A binder for this site has to satisfy three kinds of surface at once. Part of the site is greasy, with methionine, leucine and isoleucine side chains that gain from being buried. Part is acidic, with carboxylates that lose water when covered and need something in return. The rest is loop, where small residues leave the backbone open to a partner. The target is glutaredoxin 2 from Psychrobacter, a member of a family of small thiol-disulfide enzymes. The binder is a 90-residue helical miniprotein that lays its first and fourth helices across the site. All structures and changes in binding described here come from a computational model; none has been observed in an experiment.

Target sequence: MYENNNVSTLRAHMIEEKPELGSSENFAKWWLLGTSGCHLCDIAEQLITQLQVVQRVTYEPVDIADFSEPLMMAFATTIPVVLTPTKRLDYPFSVLDLQRLL

Starting binder sequence: GDDEDDISPEEFYRFLDAYQTKPPEELKEPLKELLEYFKASGEFAEEREAVDSLSPEEIRELFREVLKKAFLKMMRRIRREKEKKKKKKQ

Predicted structure:
Amino acid sequence: MYENNNVSTLRAHMIEEKPELGSSENFAKWWLLGTSGCHLCDIAEQLITQLQVVQRVTYEPVDIADFSEPLMMAFATTIPVVLTPTKRLDYPFSVLDLQRLL
Amino acid sequence: GDDEDDISPEEFYRFLDAYQTKPPEELKEPLKELLEYFKASGEFAEEREAVDSLSPEEIRELFREVLKKAFLKMMRRIRREKEKKKKKKQ
Repeated sequence: MYENNNVSTLRAHMIEEKPELGSSENFAKWWLLGTSGCHLCDIAEQLITQLQVVQRVTYEPVDIADFSEPLMMAFATTIPVVLTPTKRLDYPFSVLDLQRLL
Repeated sequence: GDDEDDISPEEFYRFLDAYQTKPPEELKEPLKELLEYFKASGEFAEEREAVDSLSPEEIRELFREVLKKAFLKMMRRIRREKEKKKKKKQ
């Protein structure tokens, strides 16, 4: 389920705290939200790698430990999360779920 | 008796995976296991005693609350470890 208005607001808050996410290099990429020690995040990267065999997609790993606690807690029970410029996908997800983000 | 109740990232993500993927009817035992991490601190003592009387939906909601607390403890630990690395670079 995707909620475009929530994604735009959420991304704006994240850019306020990490301005480099708003750069021309990063703004249009997928953002893979996770943290160190998260084996689910490693699985999510493997799934994106599988999709990259057949689709041109780029992503930026984003460590949520770098955000303020209020923003970090927005992801407490949902990481890993993939954010596109317009869509959000919370774990668990498959390669097909990732393909639907395109 | 030990006062150590830190959850490792590996253990936290095992519980999170159960919460994210299992139906509410299957969450009671994982929740009981997660609640043991809070026994030494005394947190969730009433909830731990009440688990067997909760509906599956109440179990899921409690699980979410306990996961949020565990997550905050884990993230504060990760931040402390990042701070130690910055001090070593100086």

Each trial makes one swap in the current lead, which at first is the starting binder.

Trial 1: F to M at position 71

F71 lies on the binder's helix 4, where its ring packs against the target's I64, M72, M73 and A76. The swap puts a flexible, unbranched side chain in place of the ring. With M71, the binder is predicted to hold the target less firmly, and the current lead stays as it was. M71 keeps only A76, and binder residue D17 loses its contact with L40. The likely reason is that the thinner chain fills less of this greasy patch.

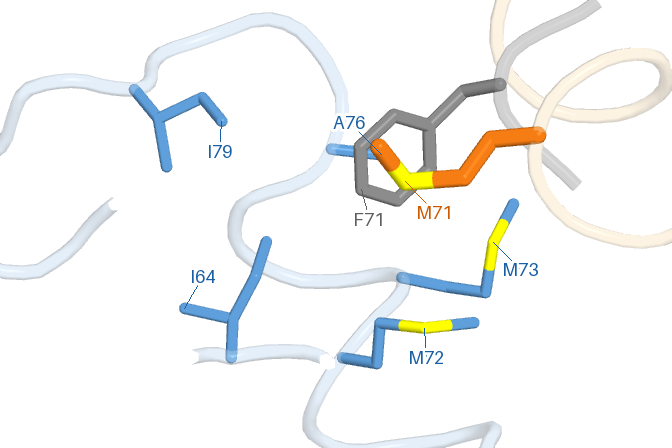
Close-up of F to M at position 71, with the old side chain in gray, the new one in orange and target residues I64, M72, M73, A76 and I79 in blue. These views use one predicted model apiece and draw its polar contacts as dashes; the discussion ignores those that don't recur across predictions.

Trial 2: R to F at position 79

R79, further along helix 4, does several jobs: its side chain hydrogen-bonds to the backbone of the target's A65, forms a salt bridge with E69 and packs on M72. The swap to F hurts predicted binding badly, and the lead is unchanged. The model does not place F79 with confidence. A neutral ring cannot replace the salt bridge or the hydrogen bond, which probably accounts for much of the loss.

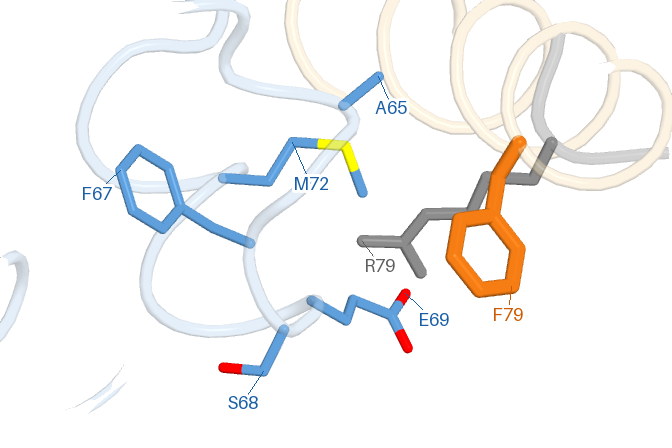
Close-up of R to F at position 79, near target residues A65, F67, S68, E69 and M72.

Trial 3: K to Y at position 82

K82 sits near the end of helix 4 and forms salt bridges with two target acids, D63 and D66. The Y82 form of the binder is predicted to grip the target much less tightly, so K82 stays in the lead. The position of Y82 is uncertain in the model. Tyrosine is polar but uncharged, and the likely cost is two carboxylates left without a partner of opposite charge.

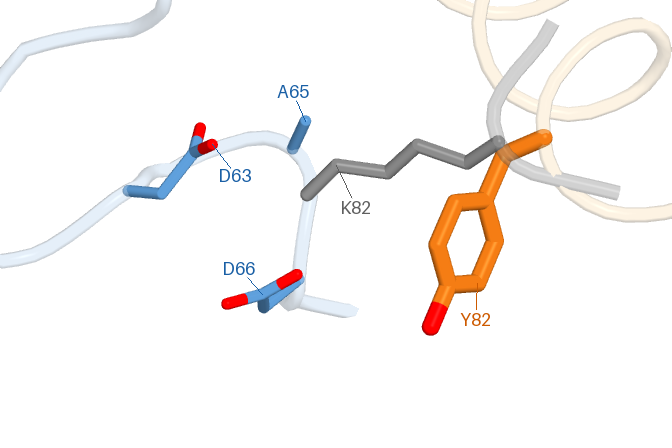
Close-up of K to Y at position 82, near target residues D63, A65 and D66.

Trial 4: K to L at position 82

The same lysine, with the same salt bridges to D63 and D66, now gives way to a purely greasy side chain. The predicted effect on the binder's hold is a large loosening, and the lead again keeps K82. L82 has no reliably modelled position. As with tyrosine, the missing positive charge is the probable cause.

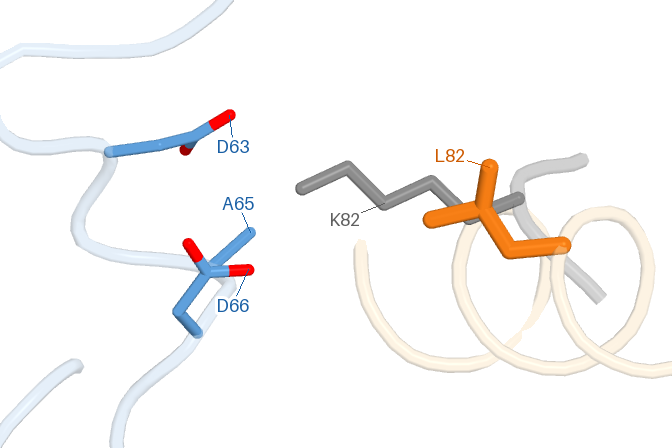
Close-up of K to L at position 82, near target residues D63, A65 and D66.

Trial 5: K to E at position 82

Here the charge that meets D63 and D66 is reversed rather than removed. The complex formed with E82 is predicted to be far looser than with the current lead, which is retained. The model gives no dependable placement for E82. A third negative charge beside two aspartates should be repelled, in line with the other two swaps here.

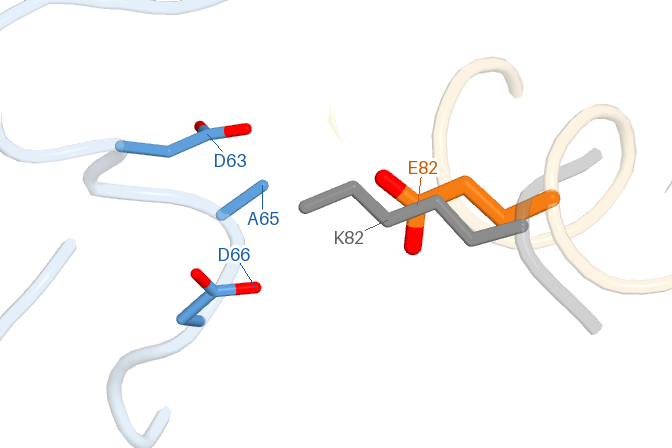
Close-up of K to E at position 82, with the variant laid onto the earlier design's pose near target residues D63, A65 and D66.

Trial 6: L to N at position 16

L16 is on helix 1 and packs against the target's L40 and T77. The swap replaces a greasy side chain with a polar one of similar size. The predicted call is little or no change in binding, and the swap is not carried forward. The binder shifts in its pose. The N16 side chain hydrogen-bonds to the backbone of T77 and still packs on that residue, while binder residues F12 and I78 gain contacts with T77 and T35. Against this, D17 loses L40, and Q20 loses its hydrogen bond to the T77 backbone and its packing on Y91. Gains and losses may roughly cancel.

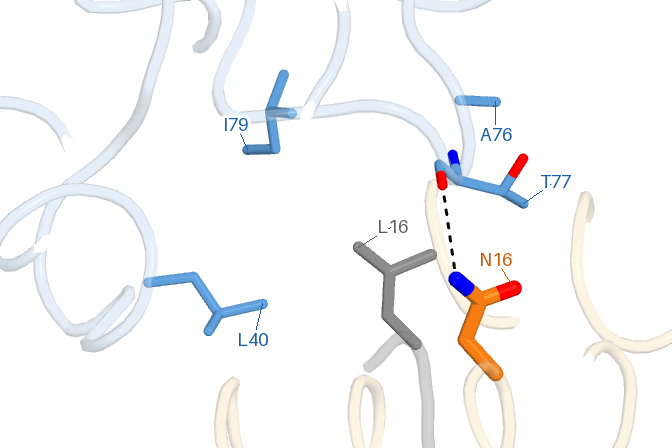
Close-up of L to N at position 16, near target residues L40, A76, T77 and I79.

Trial 7: R to Y at position 76

R76, on helix 4, forms a salt bridge with the target's E69. With Y76 in its place, the binder is predicted to hold the target less firmly, and the lead keeps R76. Y76 still reaches E69, packing on it and forming a hydrogen bond. A neutral hydrogen bond is probably a weaker answer to a carboxylate than a full positive charge.

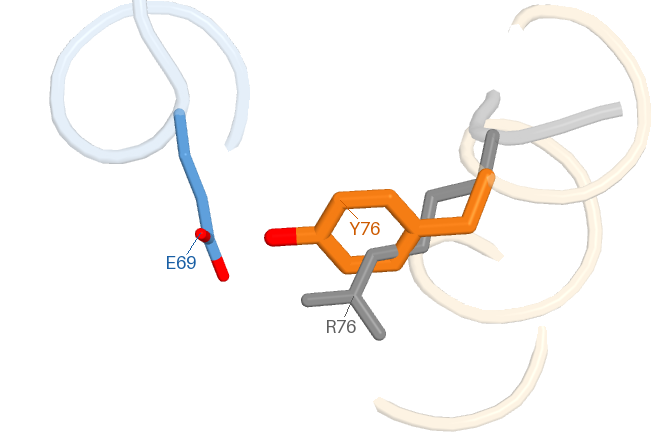
Close-up of R to Y at position 76, near target residue E69.

Trial 8: Y to L at position 13

Y13 is central to helix 1, packing on the target's T35, G37, C38, L40 and I79. The swap keeps a greasy side chain but removes the ring and its hydroxyl. The change is predicted to hurt binding, and it is not adopted. L13 touches only C38 and L40, while D17 loses L40 and Q20 loses Y91. The smaller side chain probably cannot span the same stretch of surface.

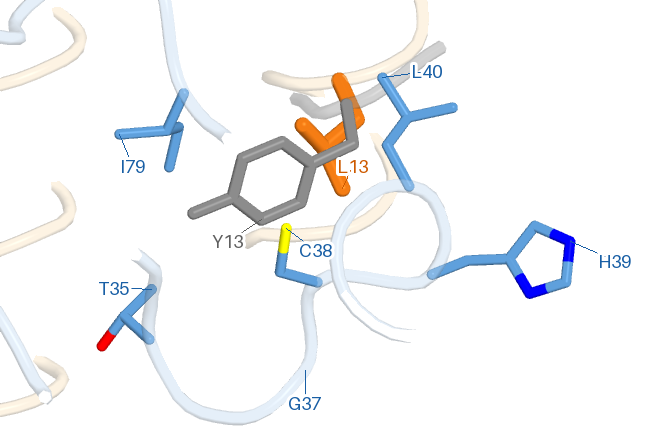
Close-up of Y to L at position 13, near target residues T35, G37, C38, H39, L40 and I79.

Trial 9: F to W at position 71

This trial returns to F71 and its contacts with I64, M72, M73 and A76, now offering a larger aromatic. The W71 form is predicted to grip the target about as tightly as the current lead, which stays in place. W71 keeps all four contacts and adds the target's F75 and T77. Meanwhile, on helix 1, Y13 loses I79, L16 loses T77 and D17 loses L40. The extra reach of the bigger ring seems to be offset by these losses.

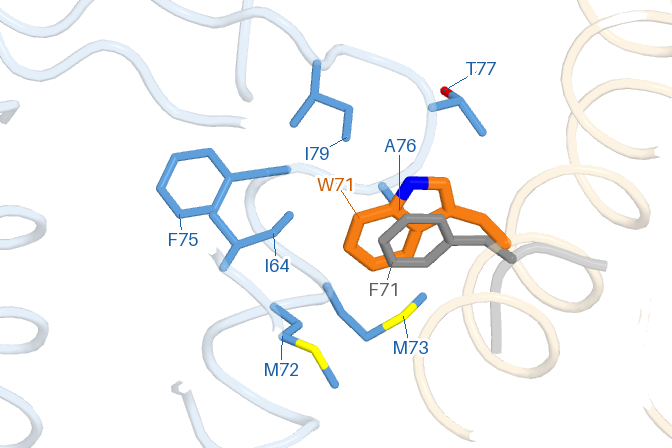
Close-up of F to W at position 71, near target residues I64, M72, M73, F75, A76, T77 and I79.

Trial 10: F to L at position 71

The third swap at F71, against the same four target residues, tries a compact branched side chain. The predicted effect on the binder's hold is a loosening, and F71 remains. L71 keeps only A76, as M71 does. Contacts also disappear elsewhere: D17 with L40, Q20 with Y91, and L72 with M73. The patch appears to need the breadth of an aromatic ring, not just greasiness.

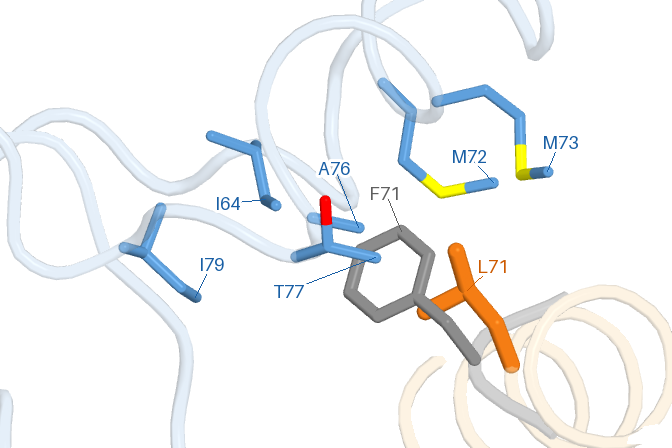
Close-up of F to L at position 71, near target residues I64, M72, M73, A76, T77 and I79.

Trial 11: P to T at position 9

P9 stands near the start of helix 1 and packs on the target's G37. The swap brings in a small side chain with a hydroxyl. The complex with T9 is predicted to be far tighter than with the current lead, so T9 is carried forward and the new lead contains it. T9 packs on G37 just as P9 does. Elsewhere, Y13 gains a hydrogen bond to T35, and binder residue R64 packs on T77. These contacts do not explain so large a gain.

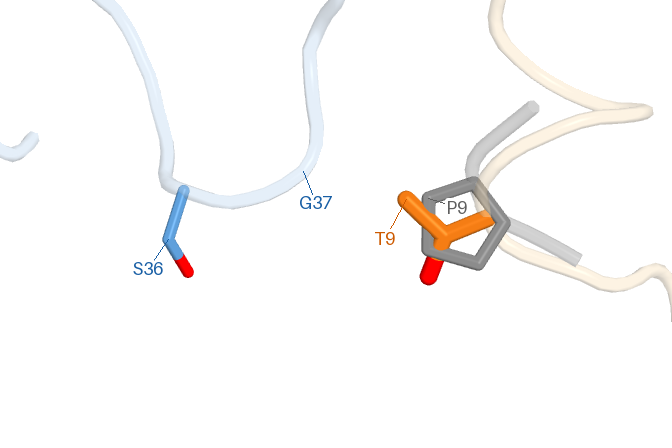
Close-up of P to T at position 9, near target residues S36 and G37.

Trial 12: Y to L at position 13

The earlier swap is repeated with T9 present. Y13 now hydrogen-bonds to T35 and packs on G37, C38 and I79. The predicted call is weaker binding, and the lead keeps Y13. L13 packs on C38, H39 and L40. T9, K68 and M75 gain contacts with C38, M73 and T35 in turn, but L16 and D17 both lose L40, and Q20 loses its hydrogen bond to the I79 backbone. Loss of the aromatic ring remains the likeliest reason, as it was before T9 was in place.

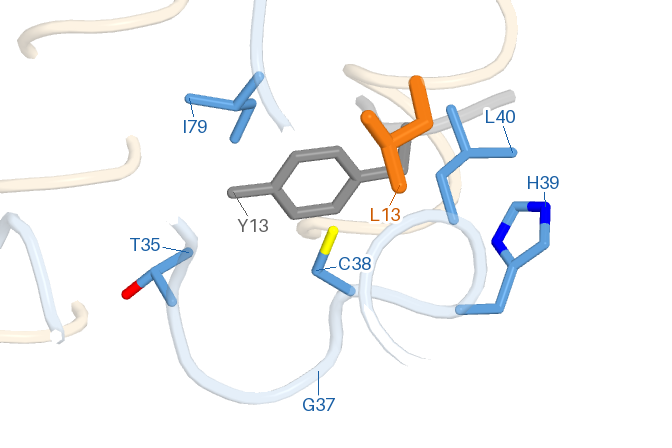
Close-up of Y to L at position 13, with T9 present, near target residues T35, G37, C38, H39, L40 and I79.

Trial 13: L to I at position 72

L72, on helix 4, packs on the target's E69 and M73. The swap moves the side chain's branch point closer to the backbone and leaves its size and greasiness almost unchanged. With I72, the binder is predicted to hold the target much less firmly, and L72 stays. I72 touches the same two residues, so the contacts do not explain the loss. The different shape may fit poorly, but that is only a guess.

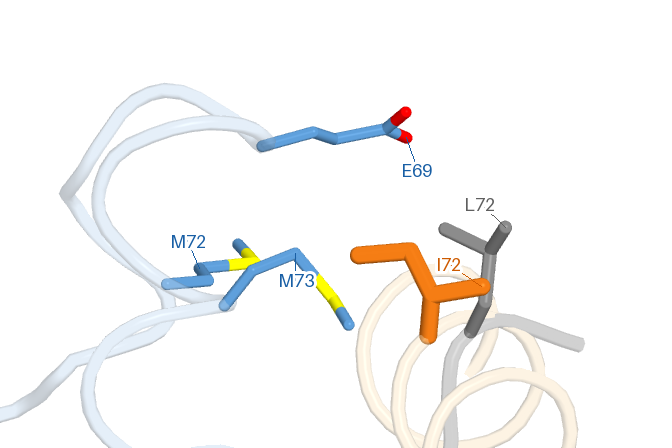
Close-up of L to I at position 72, near target residues E69, M72 and M73.

Trial 14: Y to H at position 19

Y19, on helix 1, makes only a marginal contact with the target's T77. The swap to H is predicted to hurt binding, and it is not kept. H19 has no stable contact with the target. K68 gains M73, and M75 gains T35 and I64, but Y13 loses its hydrogen bond to T35 and its packing on G37, and L16 loses L40. Histidine is smaller and more polar, which may make it a poorer neighbor at this edge.

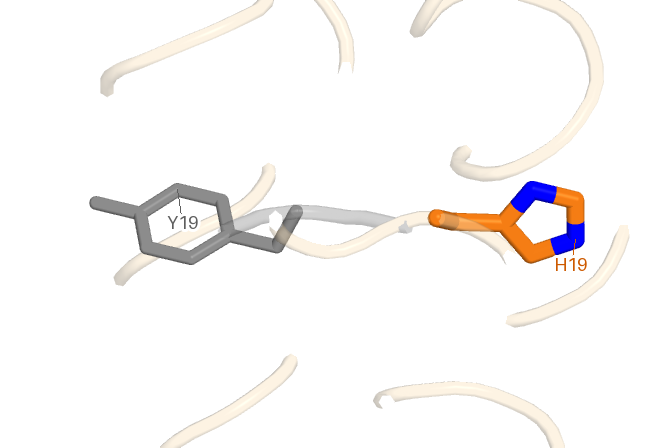
Close-up of Y to H at position 19, with the old binder laid onto the new pose and no target residue close enough to be drawn.

Trial 15: K to W at position 68

K68, on helix 4, has slight contacts with the target's M73, A76 and T77. The W68 form of the binder is predicted to grip the target much less tightly, and the lead keeps K68. W68 itself packs on M73 and A76. M75 gains I64, and K82 gains salt bridges with D63 and D66. Helix 1 pays, however: Y13 loses T35 and G37, and L16 loses L40. The bulky ring may disturb how the two helices sit together on the target.

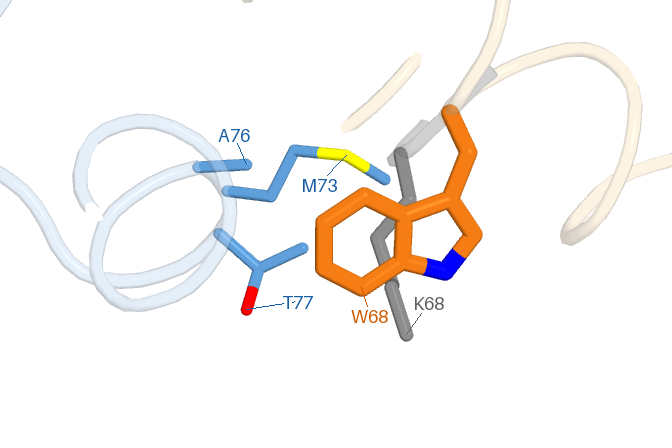
Close-up of K to W at position 68, near target residues M73, A76 and T77.

Trial 16: Y to F at position 13

Y13 again hydrogen-bonds to T35 and packs on G37, C38 and I79. This swap removes only the hydroxyl and keeps the ring. The predicted effect on the binder's hold is a tightening, so F13 joins T9 in the new lead. F13 packs on T35, C38, L40 and I79. K68 gains M73, and M75 gains T35 and I64, while R64 loses T77 and R79 loses its hydrogen bond to the A65 backbone. The greasier ring probably suits this surface well enough to outweigh the lost hydrogen bond.

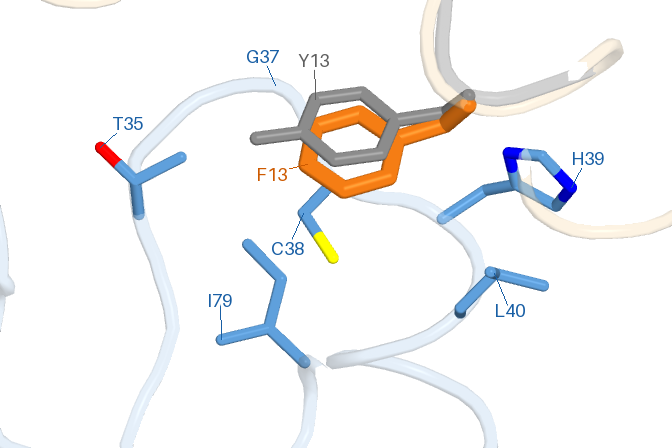
Close-up of Y to F at position 13, near target residues T35, G37, C38, H39, L40 and I79.

Trial 17: Y to A at position 37

Y37 is on helix 2 and has no stable contact with the target. The swap cuts its side chain back to a single methyl group. The complex with A37 is predicted to be about as tight as with the current lead, and the swap is not carried forward. A37 does not touch the target either, though F13 gains G37. A position away from the interface would be expected to have little influence.

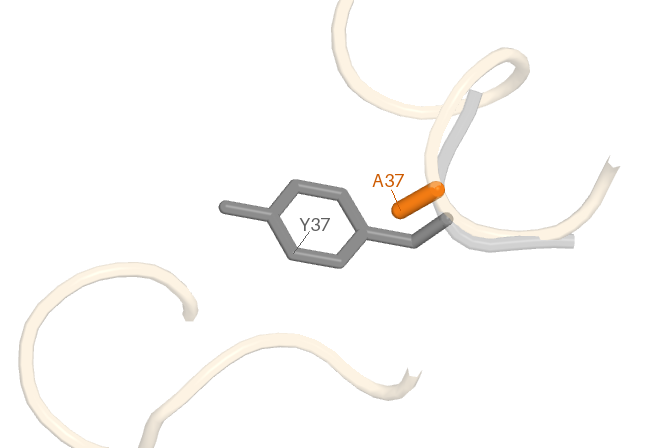
Close-up of Y to A at position 37, with no target residue close enough to be drawn.

The final design

The best design is the lead from trial 16, which differs from the starting binder by P to T at position 9 and Y to F at position 13. It is predicted to bind far more tightly than the start.

Final binder sequence: GDDEDDISTEEFFRFLDAYQTKPPEELKEPLKELLEYFKASGEFAEEREAVDSLSPEEIRELFREVLKKAFLKMMRRIRREKEKKKKKKQ

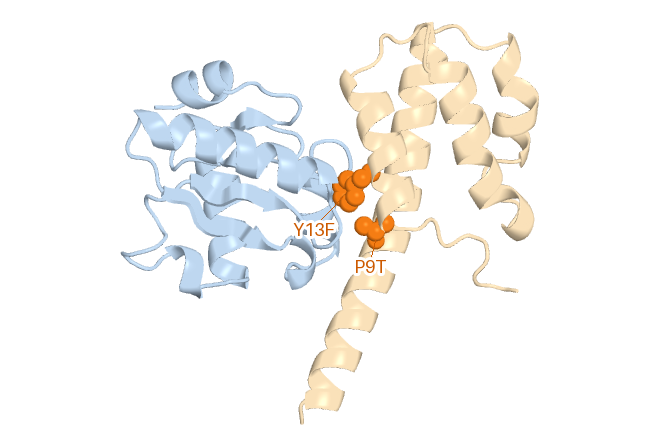
The whole final complex, with the target in pale blue, the binder in pale orange and the side chains that differ from the start as orange spheres.

What this target wants from a binder

The predictions favor a binder that matches each part of the site in kind. Facing the target's acids, they favor positive charge. K82 answers D63 and D66, and neutral or negative replacements all cost a great deal. R76 and R79 serve E69, and R79 also hydrogen-bonds to nearby backbone, though each was tested with only one aromatic replacement.

On the greasy patch of I64, M72, M73 and A76, they favor a broad aromatic at position 71: F and W come out about equal, while M and L fall short. Position 13, facing T35, C38, L40 and I79, also calls for a ring. L is worse with or without T9, and F is better than Y in the one background where it was tried, with T9 present.

Other positions carry narrower lessons. T is strongly preferred to P at position 9, for reasons the contacts leave open. L72 should not become I, nor K68 W, even though the new side chains still touch the target. Y19 is favored over H despite its marginal contact. Position 16 tolerates N in place of L, and position 37, away from the target, tolerates A.

The changes to avoid are those that strip positive charge from beside the acids, thin out the aromatic rings, or add bulk that costs helix 1 its contacts.